# Designing a minibinder against a bacterial thioredoxin family protein

Target sequence: MQQDQATPIVNNQNQAEPSKQAGEYLAFSEQAFNSSTNQRILFFHAPWCPQCRDLDKDISANTVPAGVTIFKTDFDSSQDLKKKYGVTQQTTVVLVDSNGNLVKKFVAYDSPTLKSVVTNLL

Starting binder, 89 residues: NRRRRIMEKNKVLREKVRKAKEYAEKNGSGDTRHEVAYKFYLLVKEEYGESEEMEELLDKLGDVIESFVRDSSVTQTEFYDRLIEALKQ

Predicted complex (target, then binder):
Amino acid sequence: MQQDQATPIVNNQNQAEPSKQAGEYLAFSEQAFNSSTNQRILFFHAPWCPQCRDLDKDISANTVPAGVTIFKTDFDSSQDLKKKYGVTQQTTVVLVDSNGNLVKKFVAYDSPTLKSVVTNLL
Amino acid sequence: NRRRRIMEKNKVLREKVRKAKEYAEKNGSGDTRHEVAYKFYLLVKEEYGESEEMEELLDKLGDVIESFVRDSSVTQTEFYDRLIEALKQ
């Protein structure tokens, strides 16, 4: 189907696909989280935890997939978010839908790599 | 020399942990278990900076910290005692 040649499409396509957006790794903020049009992952990070620091380094050293934003979310101070998503362990990553509702959780503690996060959440 | 500097830093850390233990025993602690762990992380960071030696120490202490954070039967006093013992290396 040759859609690219047949579609002088005029509308606000509901499929405003963010496939053109770079992957991002950002500190959590409500403004960035609520305004993002990417798939959103919260990474609950505790600086005293070696596995959290390993995952942080691995995400930083690699490329987050296009269309995905990972939010580095402080485990020690993010009580409301932990309650909302049922997060009880550091190095937990949470995928949410467009409304901010939980889709899936993965505890990356035993395999703290971006690859494992992508494999298990996406 | 690296080993001597680590031993000196750990001696300082043991004393700071000992003081935190005495304070909590006298005054009680209003901190959550995670806040206690975070405050210890800050003591390490103050003494070591963001260095390979800091990373190595926190890796070594990972099980001590996690057991306190996750196991409510481990008291704050027991946590401090385990930290002091592990810092004698």
């Amino acid at each position: 189907m040759q859609q690219d040649q047949a579609t002088p499409i005029v509308n606000n396509q509901n499929q405003a696909e963010p496939s053109k957006q770079a992957g991002e790794y950002l500190a959590f903020s409500e403004q960035a989280f609520n305004s993002s049009t990417n798939q959103r992952i919260l990474f609950f990070h505790a600086p005293w935890c070696p596995q959290c620091r390993d995952l942080d380094k691995d995400i930083s050293a690699n490329t987050v997939p296009a269309g995905v934003t990972i939010f580095k979310t402080d485990f020690d101070s993010s009580q409301d978010l932990k309650k909302k998503y049922g997060v009880t362990q550091q190095t937990t990553v949470v995928l949410v839908d467009s409304n901010g509702n939980l889709v899936k959780k993965f505890v990356a503690y035993d395999s703290p790599t971006l690859k494992s996060v992508v494999t298990n959440l996406l | 020399n690296r080993r001597r500097r680590i031993m000196e830093k750990n001696k300082v850390l043991r004393e700071k942990v000992r003081k935190a233990k005495e304070y909590a025993e006298k005054n009680g602690s209003g901190d959550t278990r995670h806040e206690v762990a975070y405050k210890f992380y800050l003591l390490v960071k103050e003494e070591y900076g963001e260095s390979e030696e800091m990373e190595e120490l926190l890796d070594k202490l990972g099980d001590v910290i996690e057991s306190f954070v996750r196991d409510s039967s481990v008291t704050q006093t027991e946590f401090y005692d385990r930290l002091i013992e592990a810092l004698k290396q």

The target is a bacterial thioredoxin family protein. Its site combines nonpolar loop residues (Pro47, Trp48, Phe75) with a helix bearing positively charged Arg53 and Lys57, and the binder meets it with helices 2 and 3. All structures and outcomes here are computed, not measured: effects on binding are predicted from scores of modelled interfaces.

Each step mutates the best design so far. Residues belong to the binder unless marked as the target's.

1. What does Leu58→Gln + Asp59→Pro do? Leu58 rests against target Arg53, while Asp59 forms a salt bridge with that arginine and touches target Pro50. The variant scores far below the start and has no reliable pose. Proline may disrupt helix 3, on top of the loss of charge and nonpolar surface.

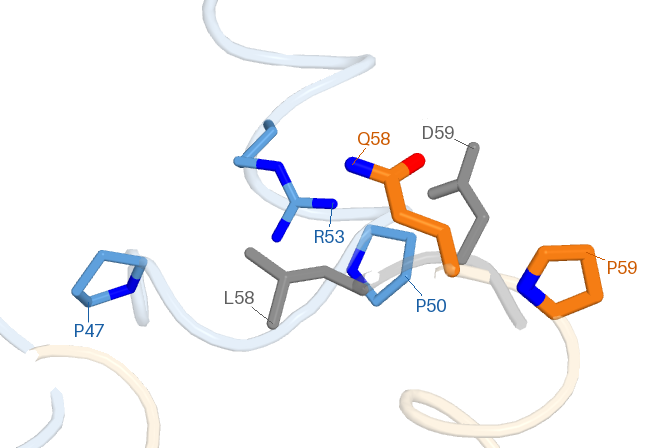
Leu58→Gln + Asp59→Pro laid onto the earlier pose by target Pro47, Pro50 and Arg53, with old side chains gray, new ones orange and target residues blue. In every panel, a dashed line is a polar contact in that particular model; the discussion ignores those that don't recur across predictions.

2. How does Tyr41→Phe + Arg70→Asn fare? Tyr41 lies against target Pro47 and Trp48, and Arg70 hydrogen-bonds to target Gln89. It scores about level with the start and is not kept. Phe41 makes the same contacts, suggesting that the ring matters more than the hydroxyl, while Asn70 only grazes the target.

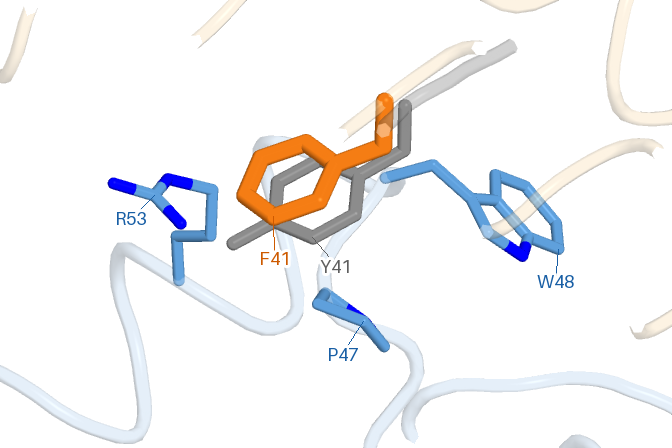
Tyr41→Phe beside target Pro47, Trp48 and Arg53.

3. What follows from His34→Pro + Tyr38→Phe? In helix 2, His34 touches target Phe75, and Tyr38 meets target Pro47 and Asp76. The pair scores above the start and becomes the best design so far. Both new residues contact target Trp48, and Phe38 still reaches target Asp76. Less polar surroundings probably suit the tryptophan, though neither mutation can be credited alone.

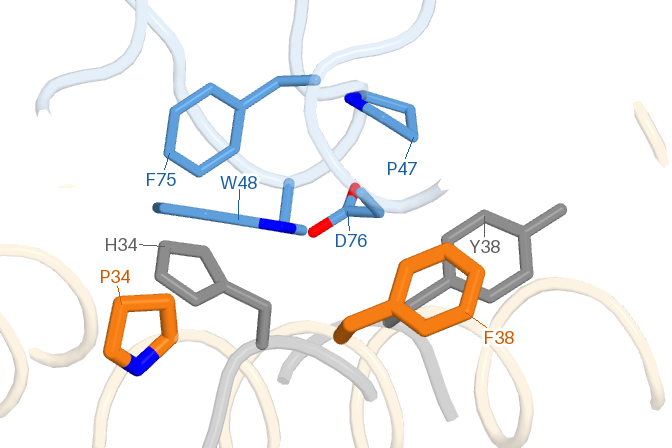
His34→Pro + Tyr38→Phe with target Pro47, Trp48, Phe75 and Asp76.

4. What about Glu55→Gln + Glu66→Phe? Glu55 forms salt bridges with target Arg53 and Lys57, and Glu66 hydrogen-bonds to target Tyr109. This scores far below the best design so far, with the binder's placement uncertain. Removing both acids probably costs helix 3 its polar anchoring.

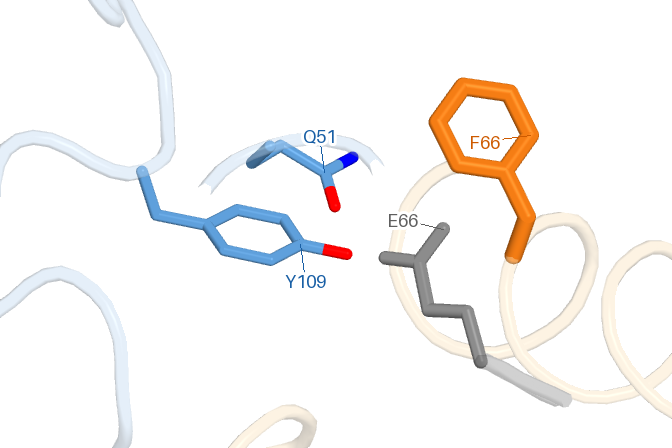
Glu66→Phe near target Gln51 and Tyr109.

5. Where does Pro34→Leu + Asp59→Tyr land? Pro34 touches target Trp48, and Asp59 pairs with target Arg53. The score is about unchanged, so neither is kept. Leu34 contacts target Trp48 and Phe75, while Tyr59 meets target Pro50 and hydrogen-bonds to target Asp54. Binder Glu50 now pairs with target Arg53, perhaps making up for the missing aspartate.

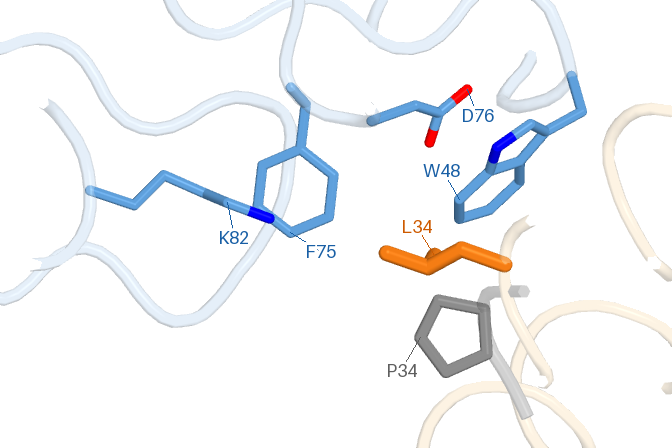
Pro34→Leu with target Trp48, Phe75, Asp76 and Lys82.

6. What comes of Phe38→Ile + Glu55→Gly + Glu66→Asp? Phe38 contacts target Trp48 and Asp76, Glu55 pairs with target Arg53 and Lys57, and Glu66 bonds to target Tyr109. The result scores far below the best design so far, and no dependable complex emerges. Losing the ring and putting flexible, uncharged glycine in a helix are plausible causes, but the effects cannot be separated.

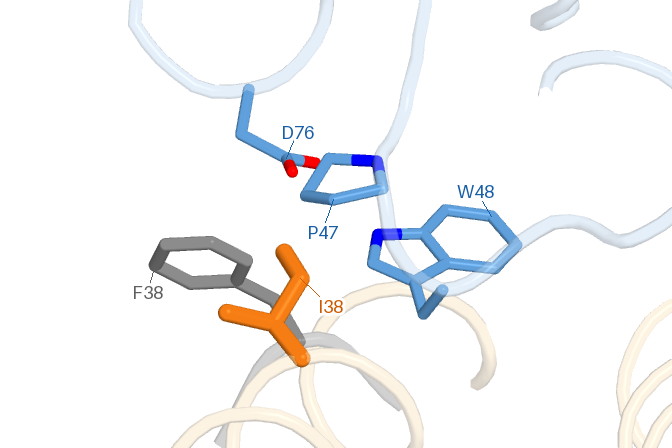
Phe38→Ile beside target Pro47, Trp48 and Asp76.

7. How does Phe38→Tyr + Ile65→Val compare? Phe38 sits against target Trp48 and Asp76, while Ile65 only brushes that tryptophan. It scores on a par with the best design so far, which stays. Tyr38 returns to target Pro47 and Asp76, and Val65 meets target Trp48. Either ring seems acceptable at 38.

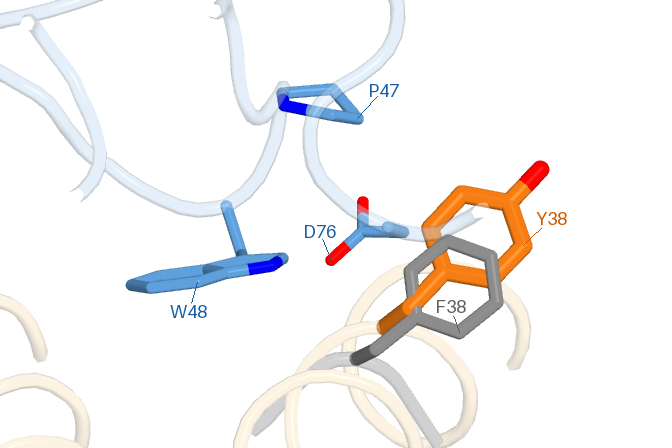
Phe38→Tyr beside target Pro47, Trp48 and Asp76.

8. What happens with Glu55→Ile + Ile65→Gly? Glu55 bridges to target Arg53 and Lys57, and Ile65 lightly touches target Trp48. The score falls far below the best design so far, leaving the pose unresolved. Isoleucine cannot form salt bridges, and glycine may loosen helix 3.

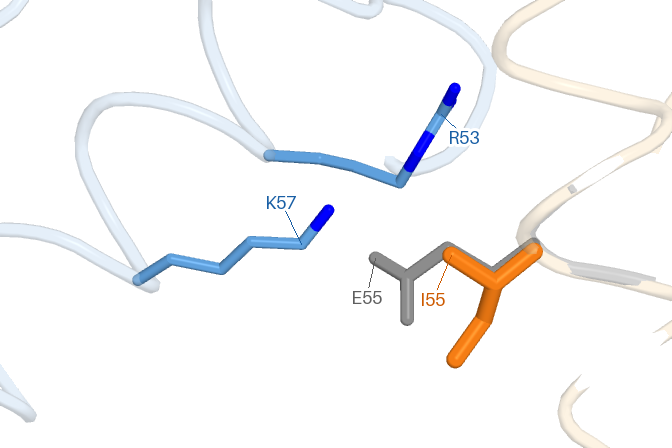
Glu55→Ile laid onto the earlier pose by target Arg53 and Lys57.

9. And Asp59→Ile + Val69→Glu? Asp59 pairs with target Arg53, and Val69 rests on target Trp48. This variant scores far below the best design so far and cannot be placed with confidence. Since step 5 tolerates losing Asp59, a charge against the tryptophan is the likelier cause, though isoleucine may contribute.

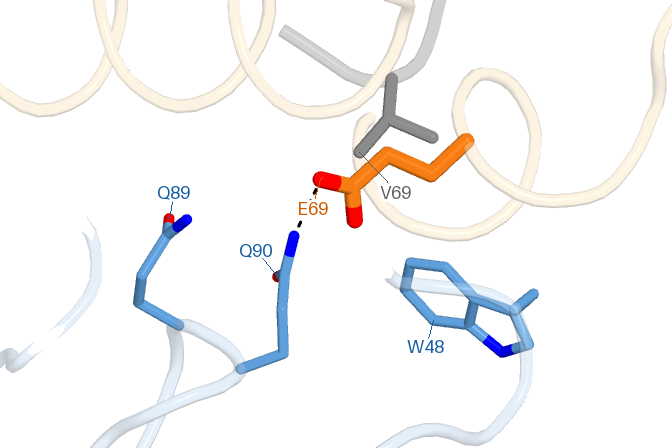
Val69→Glu with target Trp48, Gln89 and Gln90.

10. What is the effect of Glu55→Lys + Leu58→Ile? Both original residues contact target Arg53, and Glu55 also pairs with target Lys57. It scores below the best design so far. Lys55 touches target Arg53 without a salt bridge, and Ile58 shifts to target Trp48. Repulsion between positive charges is a likely reason.

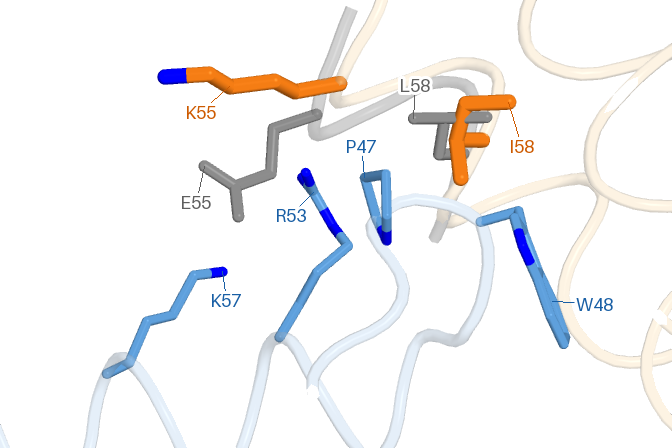
Glu55→Lys + Leu58→Ile with target Pro47, Trp48, Arg53 and Lys57.

11. How does Val36→Asn + Val69→Ile + Thr77→Asp turn out? Val69 touches target Trp48, while the others make no lasting target contact. The variant scores far above the best design so far, and all three mutations carry forward. Ile69 stays on target Trp48, and Asn36 and Asp77 remain off the interface. Glu66 switches from target Tyr109 to target Gln51, and Glu55 loses target Lys57. The larger isoleucine may cover the tryptophan better, but its share of the gain is unknown.

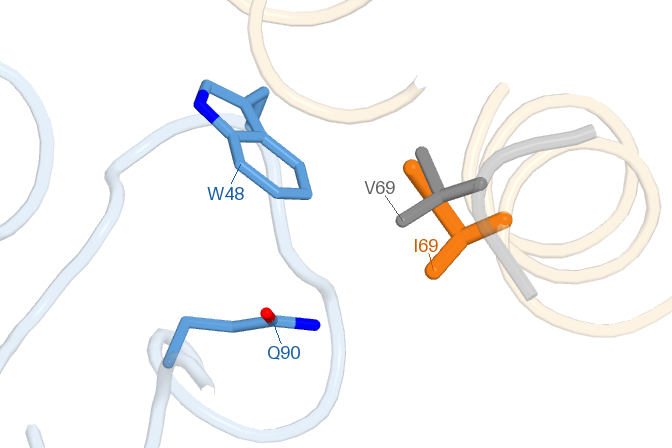
Val69→Ile beside target Trp48 and Gln90.

12. What does Ala20→Glu + Arg33→Lys + Val74→Ile do? These sit in helix 1, helix 2 and a loop, none in regular contact with the target. It scores far below the new best design so far. The replacements also stay off the target, so contacts do not explain the drop.

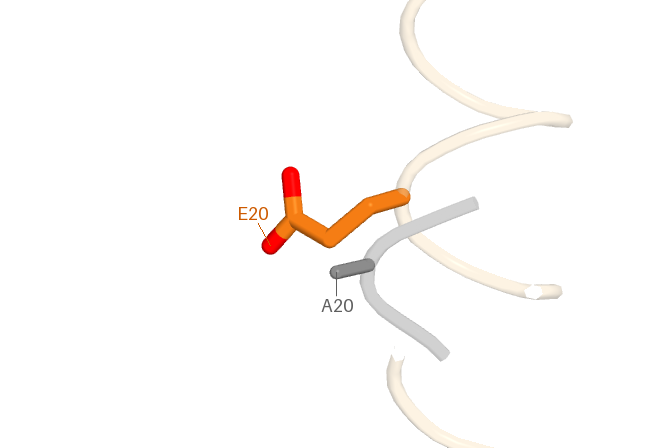
Ala20→Glu, with no target residue close enough to draw.

13. What about Arg2→Lys + Ala20→Glu? Both positions lie in helix 1, outside the interface. The pair scores far below the best design so far. Neither new residue engages the target, yet Asp59 loses a salt bridge with target Lys57 to Glu55, and Glu66 returns from target Gln51 to target Tyr109. The effect may be indirect.

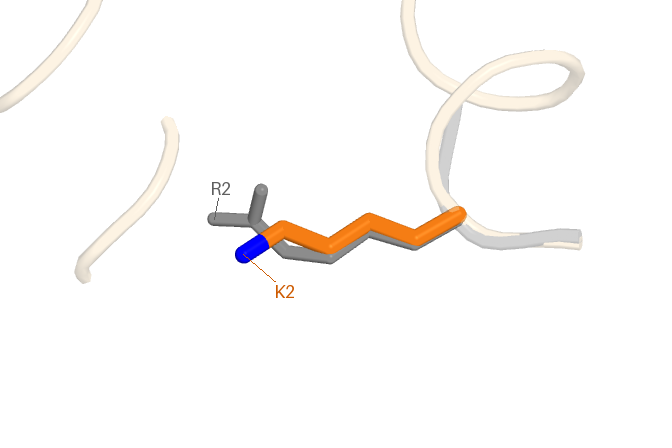
Arg2→Lys, with the old binder laid onto the new pose and no target residue nearby.

14. Where does Ala20→Glu + Ser67→Asp land? Neither Ala20 nor Ser67, in helix 3, holds a target contact. It scores far below the best design so far, and neither replacement gains one. The recurrence of Glu20 suggests that a larger, charged residue there disturbs the binder's fold.

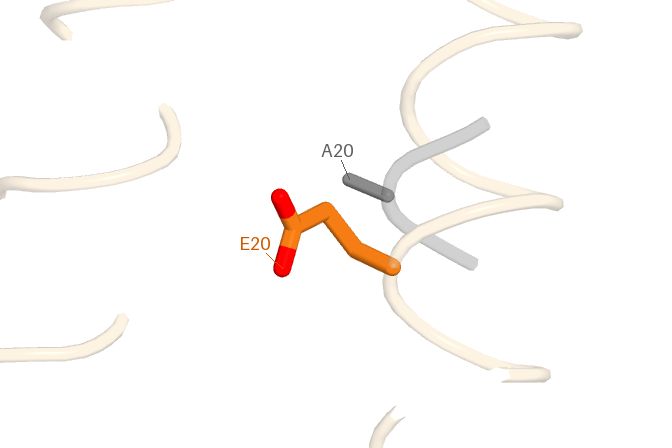
Ala20→Glu, with no target residue in drawing range.

15. How does Arg2→Lys + Ser29→Asn + Ser72→Gly fare? Arg2 and both loop serines are off the interface. The score comes out far below the best design so far. The new residues stay off it too, while contacts shift much as in step 13, including loss of the bond to target Gln51. The cause is unclear.

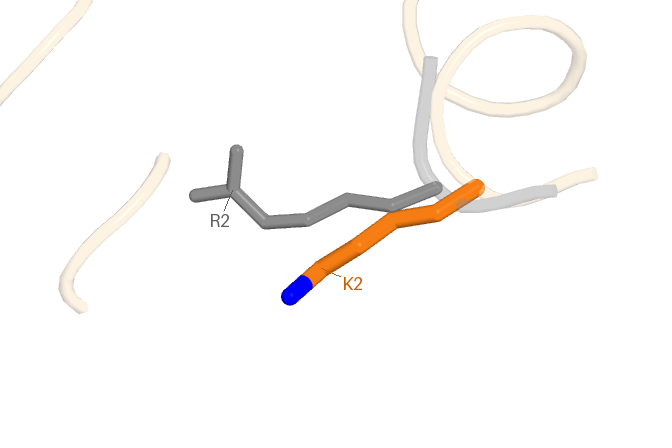
Arg2→Lys, with the old binder overlaid on the new pose and no target residue close by.

16. What follows from Phe38→Pro + Val74→Ile + Glu78→Thr? Only Phe38 consistently touches the target, at its Trp48 and Asp76. The variant scores far below the best design so far and lacks a trustworthy pose. Proline removes the aromatic ring and probably distorts helix 2.

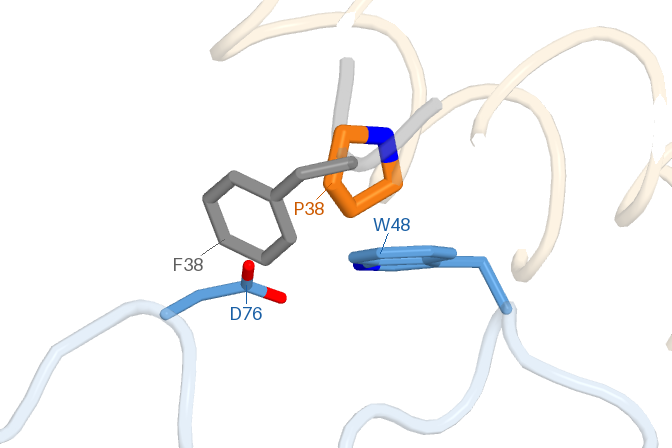
Phe38→Pro beside target Trp48 and Asp76.

17. What comes of Ala37→Arg + Tyr41→Glu + Asp59→Glu? Ala37 and Tyr41 flank target Trp48, Tyr41 also meets target Pro47, and Asp59 pairs with target Arg53 and Lys57. This scores far below the best design so far, with no convincing placement. Bulky arginine and charged glutamate probably fit the nonpolar patch poorly.

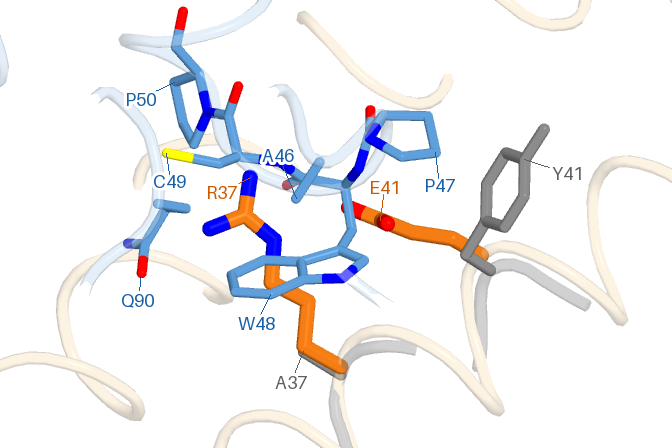
Ala37→Arg + Tyr41→Glu laid onto the earlier pose around target Pro47, Trp48 and their neighbours.

18. How does Ala20→Glu + Ala24→Arg compare? Neither helix 1 alanine engages the target. It scores far below the best design so far. The replacements make no lasting contact either, but Asp59 loses target Lys57, Pro34 gains target Phe75 and Glu66 touches target Tyr109. Long, charged side chains may upset the binder's own packing.

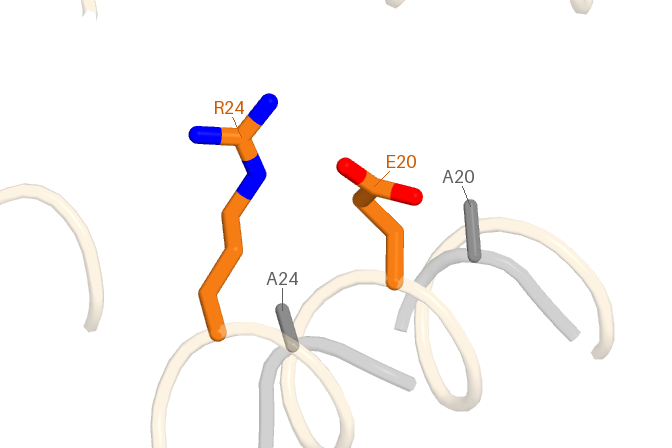
Ala20→Glu + Ala24→Arg, with no target residue near enough to show.

19. What happens with Glu55→Asp + Glu66→Asp? Glu55 holds target Arg53 through a salt bridge and a backbone hydrogen bond, and Glu66 bonds to target Gln51. The pair scores above the best design so far and is kept. Asp55 preserves those contacts, while Asp66 hydrogen-bonds to target Gln51 and Tyr109. Shorter acids may supply the same charge with less flexibility, though neither is tested alone.

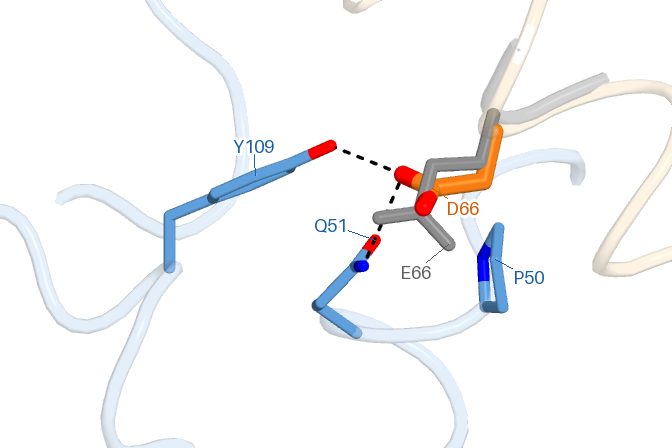
Glu66→Asp with target Pro50, Gln51 and Tyr109.

The design from step 19 is the best overall, scoring far above the start with a confidently predicted interface. It carries His34→Pro + Val36→Asn + Tyr38→Phe + Glu55→Asp + Glu66→Asp + Val69→Ile + Thr77→Asp.

Final sequence: NRRRRIMEKNKVLREKVRKAKEYAEKNGSGDTRPENAFKFYLLVKEEYGESEEMDELLDKLGDVIDSFIRDSSVTQDEFYDRLIEALKQ

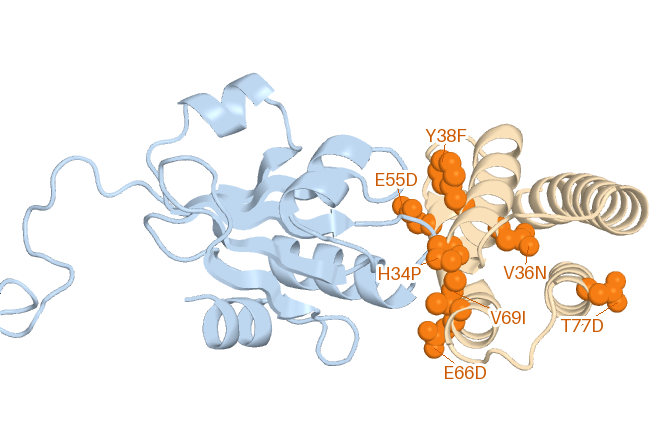
The final complex, with the target pale blue, the binder pale orange and side chains that differ from the start as orange spheres.

For this target, the predictions favor a nonpolar cradle around its Trp48: proline or leucine at binder position 34, small Ala37, aromatic rings at 38 and 41, and branched hydrophobic residues at 65 and 69, both isoleucine in the best design. Alongside it, they favor Leu58 against target Arg53, short acids at 55 and 59 facing target Arg53 and Lys57, and Asp66 reaching target Gln51 and Tyr109. The acid at 59 looks more replaceable than the one at 55.

The predictions argue against charges in the cradle, loss of the acid at 55, proline at 38 or 59, and glycine at 55 or 65. Away from the interface they favor keeping Ala20, since every variant with glutamate there scores far lower. Each of these preferences is inferred from mutations made in combination.